The starting design is an antibody Fv set against the CBM6 domain of a putative beta-glucuronidase from Formosa agariphila, on a site made mostly of strands. Every structure and outcome here comes from comparing computed models, not from measurement.

Target: VDISAEEGVLTGAAKPSREAHRFKGSGFVDFKGGEGSITWYQENDGEPGDYSIRFRYMHNNHGKLHPMKLYVNDEYVRTIEFEPTGGWEKEWKFVPTIIVLQSGANNIKLETTGESGPFIDELFID

Starting design: VH: QVQLVQSGAEVKKPGASVKVSCKAFGYTFTDYGMHWVRQAPGQGLEWVGWIGRSGSRTRYAQKFQGRVTMTRDTSISTAYMELSRLRSDDTAVYYCARFNGGQYLYLDSWGQGTMVTVSS VL: DIQMTQSPSSVSASVGDRVTIACQASQYISSYLNWYQQRPGKAPQLLIYKASTLQSGVPSRFSGSGSGTDFTLTINSLQPEDFATYYCQQQPDLSTTFGGGTKLEIK

A model of the two together, with the target as the first chain:
């Protein structure tokens, strides 16, 4: 399931953007060098348990990892690091991780930690 | 000390089923999923499948779909792999391996292996 | 399915030599590639994850490199205990495949 980041609930400096190439859907989220968050609300029609997820992202800030806190159903899970992808135009990559979802309603949040964030295009839940 | 201890060797006839167990020690069993990997004599490693931390979700390699079932019993910290309709080319050592499912994905501890021999 | 091609299938080398083992993915896998060592009669053991990060307790003579589709494992100053078969594994997701293995024989 592909879920666009810009269609999530955005806080702080996080803003929708279309100013890059090869994003999926209607756009992506740009943190504009500031702090904020993206929250996806997703209904899980399947079993509760472990799900593989991926964040589609892009940045070219050499030497930076733009760590972001990952929350699932309001519980901190881990901090995700985003290695540079080599460009700002079309060089999208994925960061995979494993989370636990419940049946029915879930929320998944990425929140900046003082180093802003990369462009975030979508969350994929497998 | 993380340790995975598997059940003993099995000899089976074609058409039978085998259920291999993997008991976990030295860590919180419910914090980690489990993969199963097999190795036919003189051959390389072949992924069989994965079972998640809760036991409610599984994923199997295509060639085993419909013949393999993975389960776990958290009360005794044990994972299981059952392979049905056995054939001679299922003869292999079967390993369980603990799945590190953080940001980076890898198999950080392996059981000693269980030899399953399928012969008429 | 992502296929992993490992080369060479076997190599003979002397103690003290430098050995390089290659692994190629059929599709882009970023850096989500792991290396395992399997000594004769033993279970595999994790050596390297994320292409280049050594697992705790692995000697520094082991190193990994690569990204995308082409990866290498290098053993500097080969030791007698390094006689084993080495496997690469792609795992950018729950599903995974292994390379065919490289058997390292020490003369």
């Amino acid at each position: 399931v592909d879920i666009s980041a810009e269609e999530g609930v955005l806080t702080g400096a996080a803003k929708p953007s279309r100013e890059a190439h090869r994003f999926k859907g209607s756009g992506f989220v740009d943190f504009k060098g500031g702090e904020g968050s993206i929250t996806w609300y997703q209904e899980n029609d399947g079993e509760p348990g472990d799900y593989s997820i991926r964040f589609r992202y892009m940045h070219n800030n050499h030497g930076k990892l733009h760590p972001m806190k990952l929350y699932v159903n309001d519980e901190y899970v881990r901090t995700i690091e985003f290695e540079p992808t080599g460009g700002w135009e079309k060089e999208w990559k994925f960061v995979p991780t494993i989370i636990v979802l419940q049946s029915g309603a879930n929320n998944i949040k990425l929140e900046t930690t003082g180093e802003s964030g990369p462009f975030i295009d979508e969350l994929f839940i497998d | 000390q993380v340790q995975l201890v598997q059940s003993g060797a099995e000899v089976k006839k074609p058409g039978a089923s085998v259920k291999v167990s993997c008991k976990a020690f030295g860590y919180t069993f419910t914090d980690y999923g489990m993969h199963w990997v097999r190795q036919a004599p003189g051959q390389g490693l072949e992924w069989v499948g994965w079972i998640g931390r809760s036991g409610s979700r599984t994923r199997y390699a295509q060639k085993f779909q419909g013949r393999v079932t993975m389960t776990r019993d958290t009360s005794i910290s044990t994972a299981y792999m059952e392979l049905s309709r056995l054939r001679s080319d299922d003869t292999a050592v079967y390993y369980c391996a603990r799945f590190n499912g953080g940001q980076y994905l890898y198999l950080d501890s392996w059981g000693q292996g269980t030899m399953v021999t399928v012969s008429s | 399915d992502i296929q992993m091609t490992q080369s060479p299938s076997s190599v003979s080398a002397s103690v003290g030599d430098r050995v390089t083992i290659a692994c190629q993915a059929s599709q882009y896998i970023s850096s989500y590639l792991n290396w395992y060592q399997q000594r004769p009669g033993k279970a595999p053991q994790l050596l390297i994850y994320k292409a280049s990060t050594l697992q705790s307790g692995v000697p520094s003579r082991f190193s990994g490199s690569g990204s995308g589709t082409d990866f290498t494992l290098t053993i500097n100053s080969l030791q007698p205990e390094d006689f084993a078969t080495y496997y690469c594994q792609q795992q950018p997701d729950l599903s995974t495949t292994f390379g065919g293995g490289t058997k390292l024989e020490i003369k």

Numbering is sequential along each chain, and binder residues are marked heavy or light. In CDR-H2, heavy Trp50, Arg53 and Arg57 gather around target Asp50, with Arg53 forming a salt bridge. Heavy Ser56 hydrogen-bonds to the backbone of target Pro48, and heavy Arg59 pairs with target Asp126. In CDR-H3, heavy Phe99 rests on target Ile98, while heavy Gln103 lies against target Ile80 and Val95 and bonds to the backbone of target Glu81. Light Tyr28 meets target Lys93, light Tyr32 covers target Pro96, and light Lys50 pairs with target Glu83. Each design is compared with the parent, the best design so far.

With heavy Gly52Asp + Ser54Asn + Gln103Glu in place, the binder appears to underperform the parent in predicted binding. Heavy Asp52 gains a hydrogen bond to the backbone of target Asp50 but brings the two carboxylates close. Heavy Glu103 gives up the glutamine's packing and hydrogen bond and sits near target Glu81, another acid. Heavy Asn54 only grazes the target. Charge repulsion is a plausible cause, though no single mutation can be blamed. The parent stays.

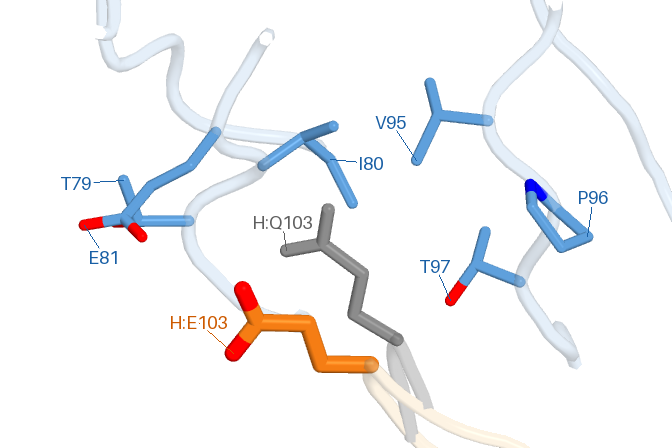
Heavy Gln103Glu near target Ile80, Glu81 and Val95, with the old side chain gray, the new one orange and target residues blue. Throughout, dashed lines are the polar contacts of just the one model drawn; a bond that most other predictions lack is treated as absent in the text.

Carrying heavy Gly102Thr, the binder is about unchanged from the parent in modelled binding. This CDR-H3 position bonds to target Thr97 through its backbone, which either residue can supply. Heavy Arg57 and Arg59 gain bonds to the backbone of target Asp126, while heavy Gln103 loses its packing, so the shifts may cancel. Glycine is retained.

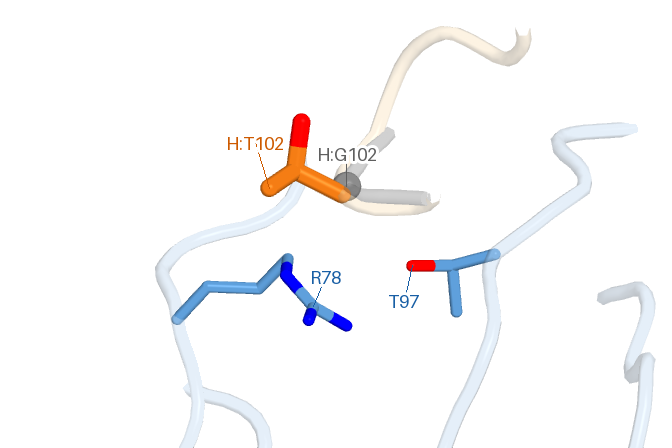
Heavy Gly102Thr with target Arg78 and Thr97.

With the parent as the baseline, light Pro92Ile raises predicted affinity. The proline in CDR-L3 only brushes target Pro96, whereas isoleucine packs against target Phe94. Light Tyr32 also reaches that ring and heavy Leu105 meets target Pro96, although light Asp93 loses its hydrogen bond to target Ser52. The gain may come from removing proline's constraint on the loop as much as from the new side chain. This design becomes the parent.

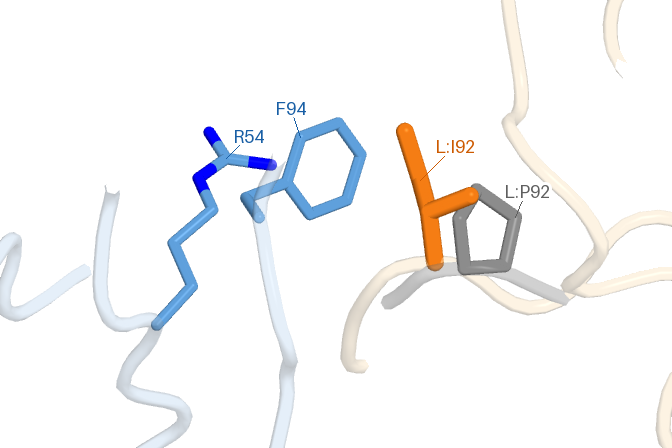
Light Pro92Ile with target Arg54 and Phe94.

Against the parent, heavy Ser54Asn + heavy Gly101Pro + light Ser30Asp is predicted to win on binding. In CDR-H3, heavy Gly101 makes a backbone hydrogen bond with target Ile98; proline instead lays its ring on that residue and bonds through its backbone to target Arg78. Light Ser30 in CDR-L1 has no lasting contact, but aspartate lies against target Lys93 and Phe94, placing an acid beside a base. Heavy Asn54 stays peripheral. The proline and aspartate look the likelier contributors, but their effects are not separated. All three mutations carry forward.

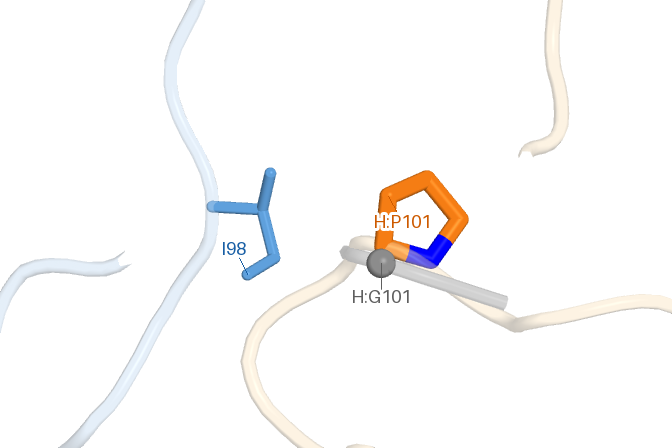
Heavy Gly101Pro with target Ile98.

The light Gln91Met variant shows no gain and no loss in computed binding. Neither side chain at this CDR-L3 position holds a contact with the target. Nearby, light Tyr32 loses its hydrogen bond and packing with target Phe94, while light Tyr28 bonds to target Lys93 and light Ile92 reaches target Pro96, perhaps in compensation. The mutation is not kept.

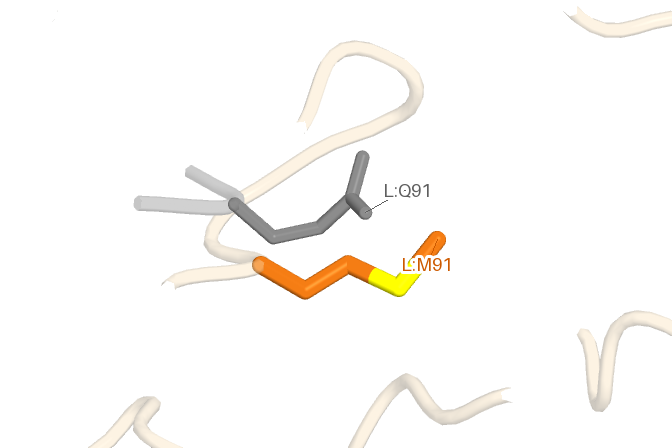
Light Gln91Met, with no target residue close enough to be drawn.

With heavy Phe99Glu + heavy Pro101Leu + light Ile92Leu, predicted binding comes out slightly weaker than the parent's. Heavy Glu99 hardly reaches target Ile98, where the phenyl ring rested, and heavy Leu101 keeps none of the proline's contacts. Light Leu92 leaves target Phe94 and just skims target Pro96. Heavy Gly102 also loses its bond to target Thr97. Thinner nonpolar packing may explain the dip, which cannot be assigned to one mutation. The parent stands.

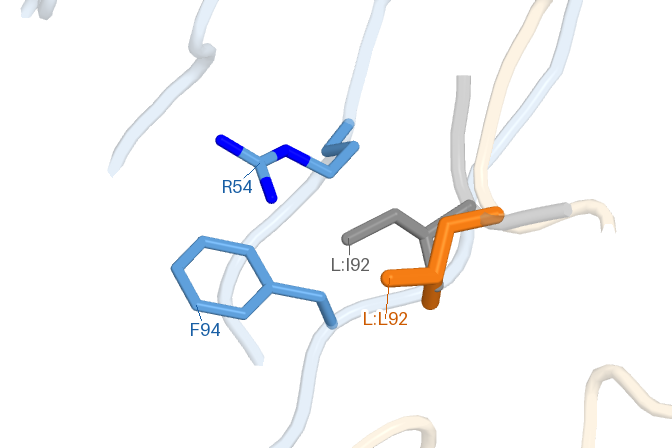
Light Ile92Leu with target Arg54 and Phe94.

With heavy Pro101Ala + light Ser31Asp + light Ile92Thr in place, the binder is expected to bind less well than the parent. Heavy Ala101 keeps the proline's contacts, though heavy Phe99 comes off target Ile98. Light Thr92 trades packing on target Phe94 for a backbone bond to target Arg54. Light Asp31, replacing a serine with no stable contact, puts negative charge near target Glu83. That repulsion is a reasonable suspect, but it is not isolated. The set is dropped.

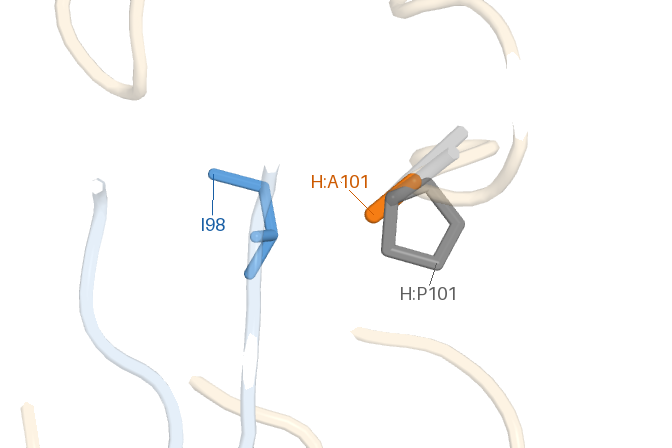
Heavy Pro101Ala with target Ile98.

Carrying heavy Pro101Met, the binder is slightly impaired in modelled binding relative to the parent. Methionine preserves both the backbone bond to target Arg78 and the packing on target Ile98, so the local contacts do not explain the difference. Proline may hold CDR-H3 in a more suitable shape, and it stays.

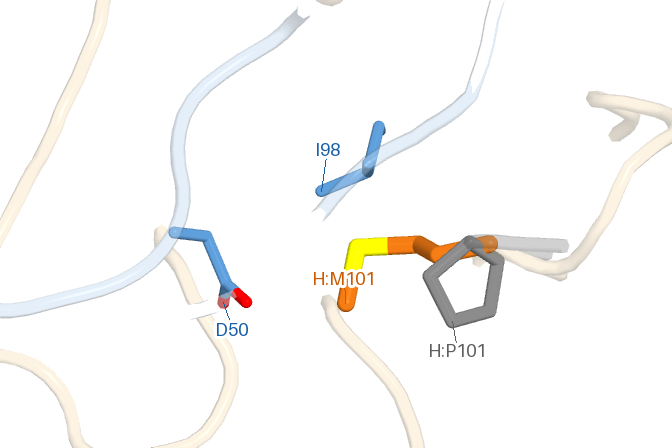
Heavy Pro101Met with target Asp50 and Ile98.

Taking the parent as the baseline, light Tyr32Leu lowers predicted affinity. The CDR-L1 tyrosine spans target Phe94 and Pro96 and hydrogen-bonds to the backbone of the former. Leucine, shorter and without a hydroxyl, keeps only target Pro96. Light Ile92, heavy Pro101 and heavy Gln103 each lose some existing packing too, despite gains by heavy Leu105, which suggests that the aromatic ring helps seat the neighbouring loops. Tyrosine is retained.

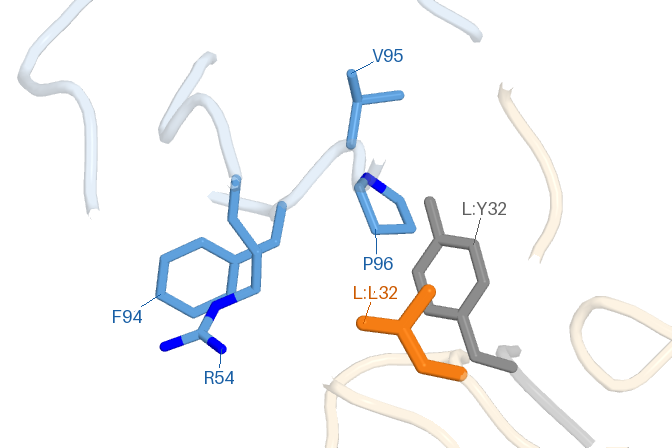
Light Tyr32Leu with target Phe94, Val95 and Pro96.

The light Leu94Thr variant is a keeper, predicted to bind slightly better than the parent. Leucine in CDR-L3 presses against target Ser52 and Ile98, while the smaller, more polar threonine scarcely reaches either. No new contact appears, so the contacts leave this small gain unexplained. This design becomes the parent.

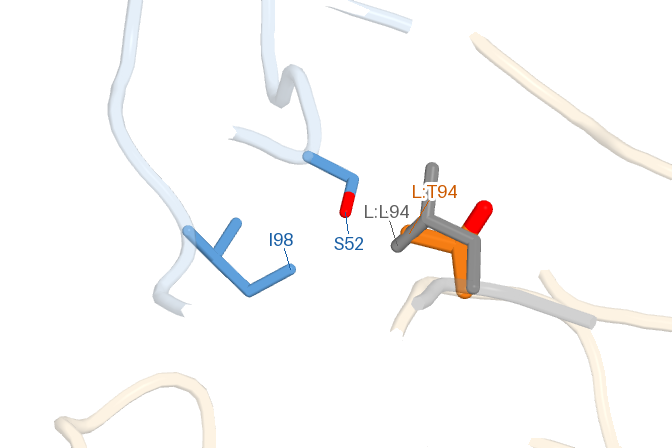
Light Leu94Thr with target Ser52 and Ile98.

With light Ile92Ser, computed binding comes out about equal to the parent's. Serine sits against target Pro96 instead of target Phe94, and light Tyr32 loses its packing on that phenylalanine as well. Since a small polar residue does as well as isoleucine, the earlier gain here may owe more to losing proline than to adding hydrophobic bulk. Isoleucine stays.

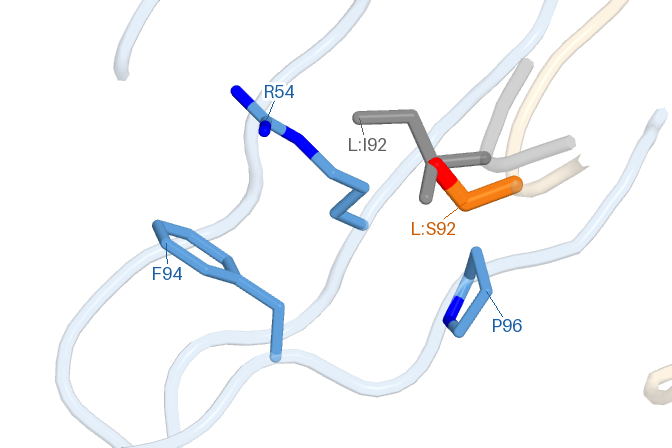
Light Ile92Ser with target Arg54, Phe94 and Pro96.

Against the parent, heavy Gln103Phe likely ties on predicted binding. Phenylalanine keeps the contact with target Ile80 and Val95 and replaces the hydrogen bond to the backbone of target Glu81 with packing on that residue. The extra surface may offset the lost bond. Glutamine is retained.

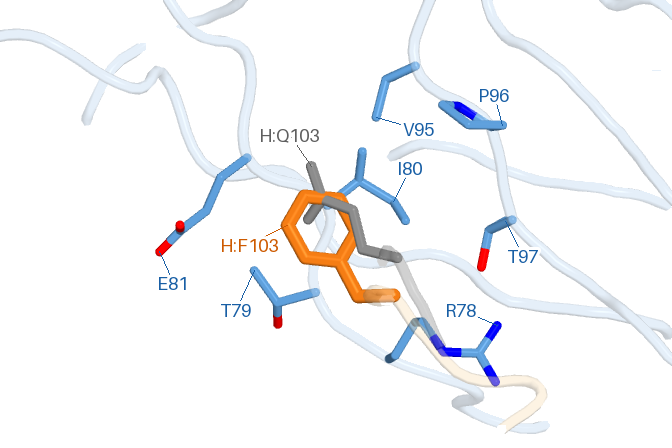
Heavy Gln103Phe with target Ile80, Glu81 and Val95.

The heavy Gln103Glu variant is one to drop, modelled as binding worse than the parent. Glutamate still bonds to the backbone of target Glu81, but it loses the packing on target Ile80 and Val95 and sets its charge beside the target's carboxylate. Because glutamine and glutamate are nearly the same shape, and neutral phenylalanine is tolerated, charge is the probable cause. This mutation may also have contributed to the first design's loss.

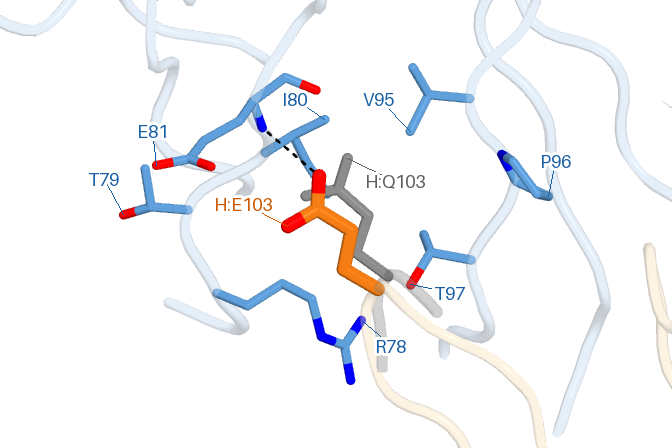
Heavy Gln103Glu with target Arg78, Ile80, Glu81 and Val95.

With heavy Ser56Trp, predicted binding comes out about level with the parent's. The CDR-H2 serine's hydrogen bond to the backbone of target Pro48 gives way to tryptophan packing on the same residue. This loop of the target seems to accept either interaction, and the mutation is not kept.

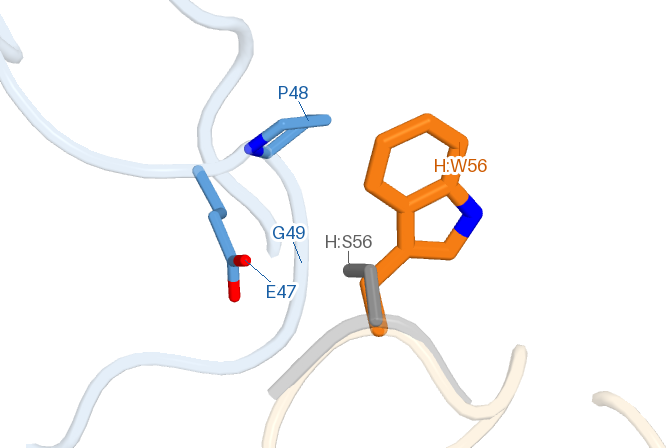
Heavy Ser56Trp with target Glu47, Pro48 and Gly49.

The best design overall carries heavy Ser54Asn + Gly101Pro and light Ser30Asp + Pro92Ile + Leu94Thr. It is predicted to bind far better than the starting design, and its interface is modelled with confidence.

Final design: VH: QVQLVQSGAEVKKPGASVKVSCKAFGYTFTDYGMHWVRQAPGQGLEWVGWIGRNGSRTRYAQKFQGRVTMTRDTSISTAYMELSRLRSDDTAVYYCARFNPGQYLYLDSWGQGTMVTVSS VL: DIQMTQSPSSVSASVGDRVTIACQASQYIDSYLNWYQQRPGKAPQLLIYKASTLQSGVPSRFSGSGSGTDFTLTINSLQPEDFATYYCQQQIDTSTTFGGGTKLEIK

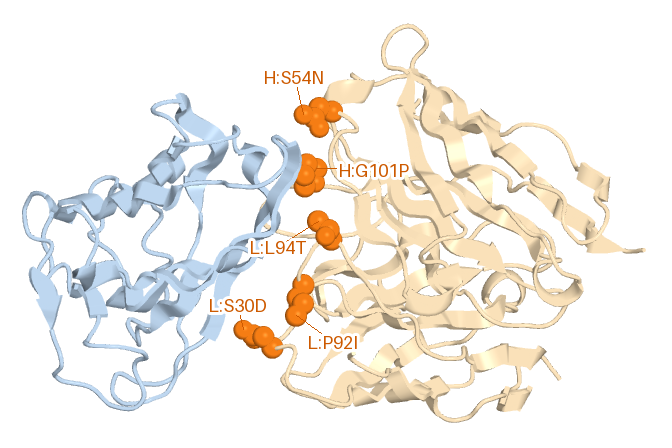
The final complex, with the target pale blue, the binder pale orange and the side chains that differ from the start as orange spheres.

The predictions favor a binder that covers the target's nonpolar strand from Phe94 to Ile98 and meets the surrounding charges with opposite ones. On that strand, they prefer tyrosine to leucine at light 32, over target Phe94 and Pro96, and narrowly prefer proline to methionine at heavy 101, which joins heavy Phe99 and Leu105 on target Ile98. Heavy 103 does best with a neutral side chain that reaches target Ile80 and Val95, either glutamine or phenylalanine. Light 92 accepts isoleucine or serine in place of proline, light 94 slightly favors threonine over leucine, and heavy 56, heavy 102 and light 91 tolerate the substitutions tried without benefit.

Around this patch, the final model pairs heavy Arg53 with target Asp50, heavy Arg59 with target Asp126, light Lys50 with target Glu83, and light Asp30 with target Lys93, though none of these salt bridges is tested alone. The predictions argue against stripping aromatic packing from the strand and against adding acids beside the target's own, most clearly at target Glu81 and possibly at target Asp50 and Glu83.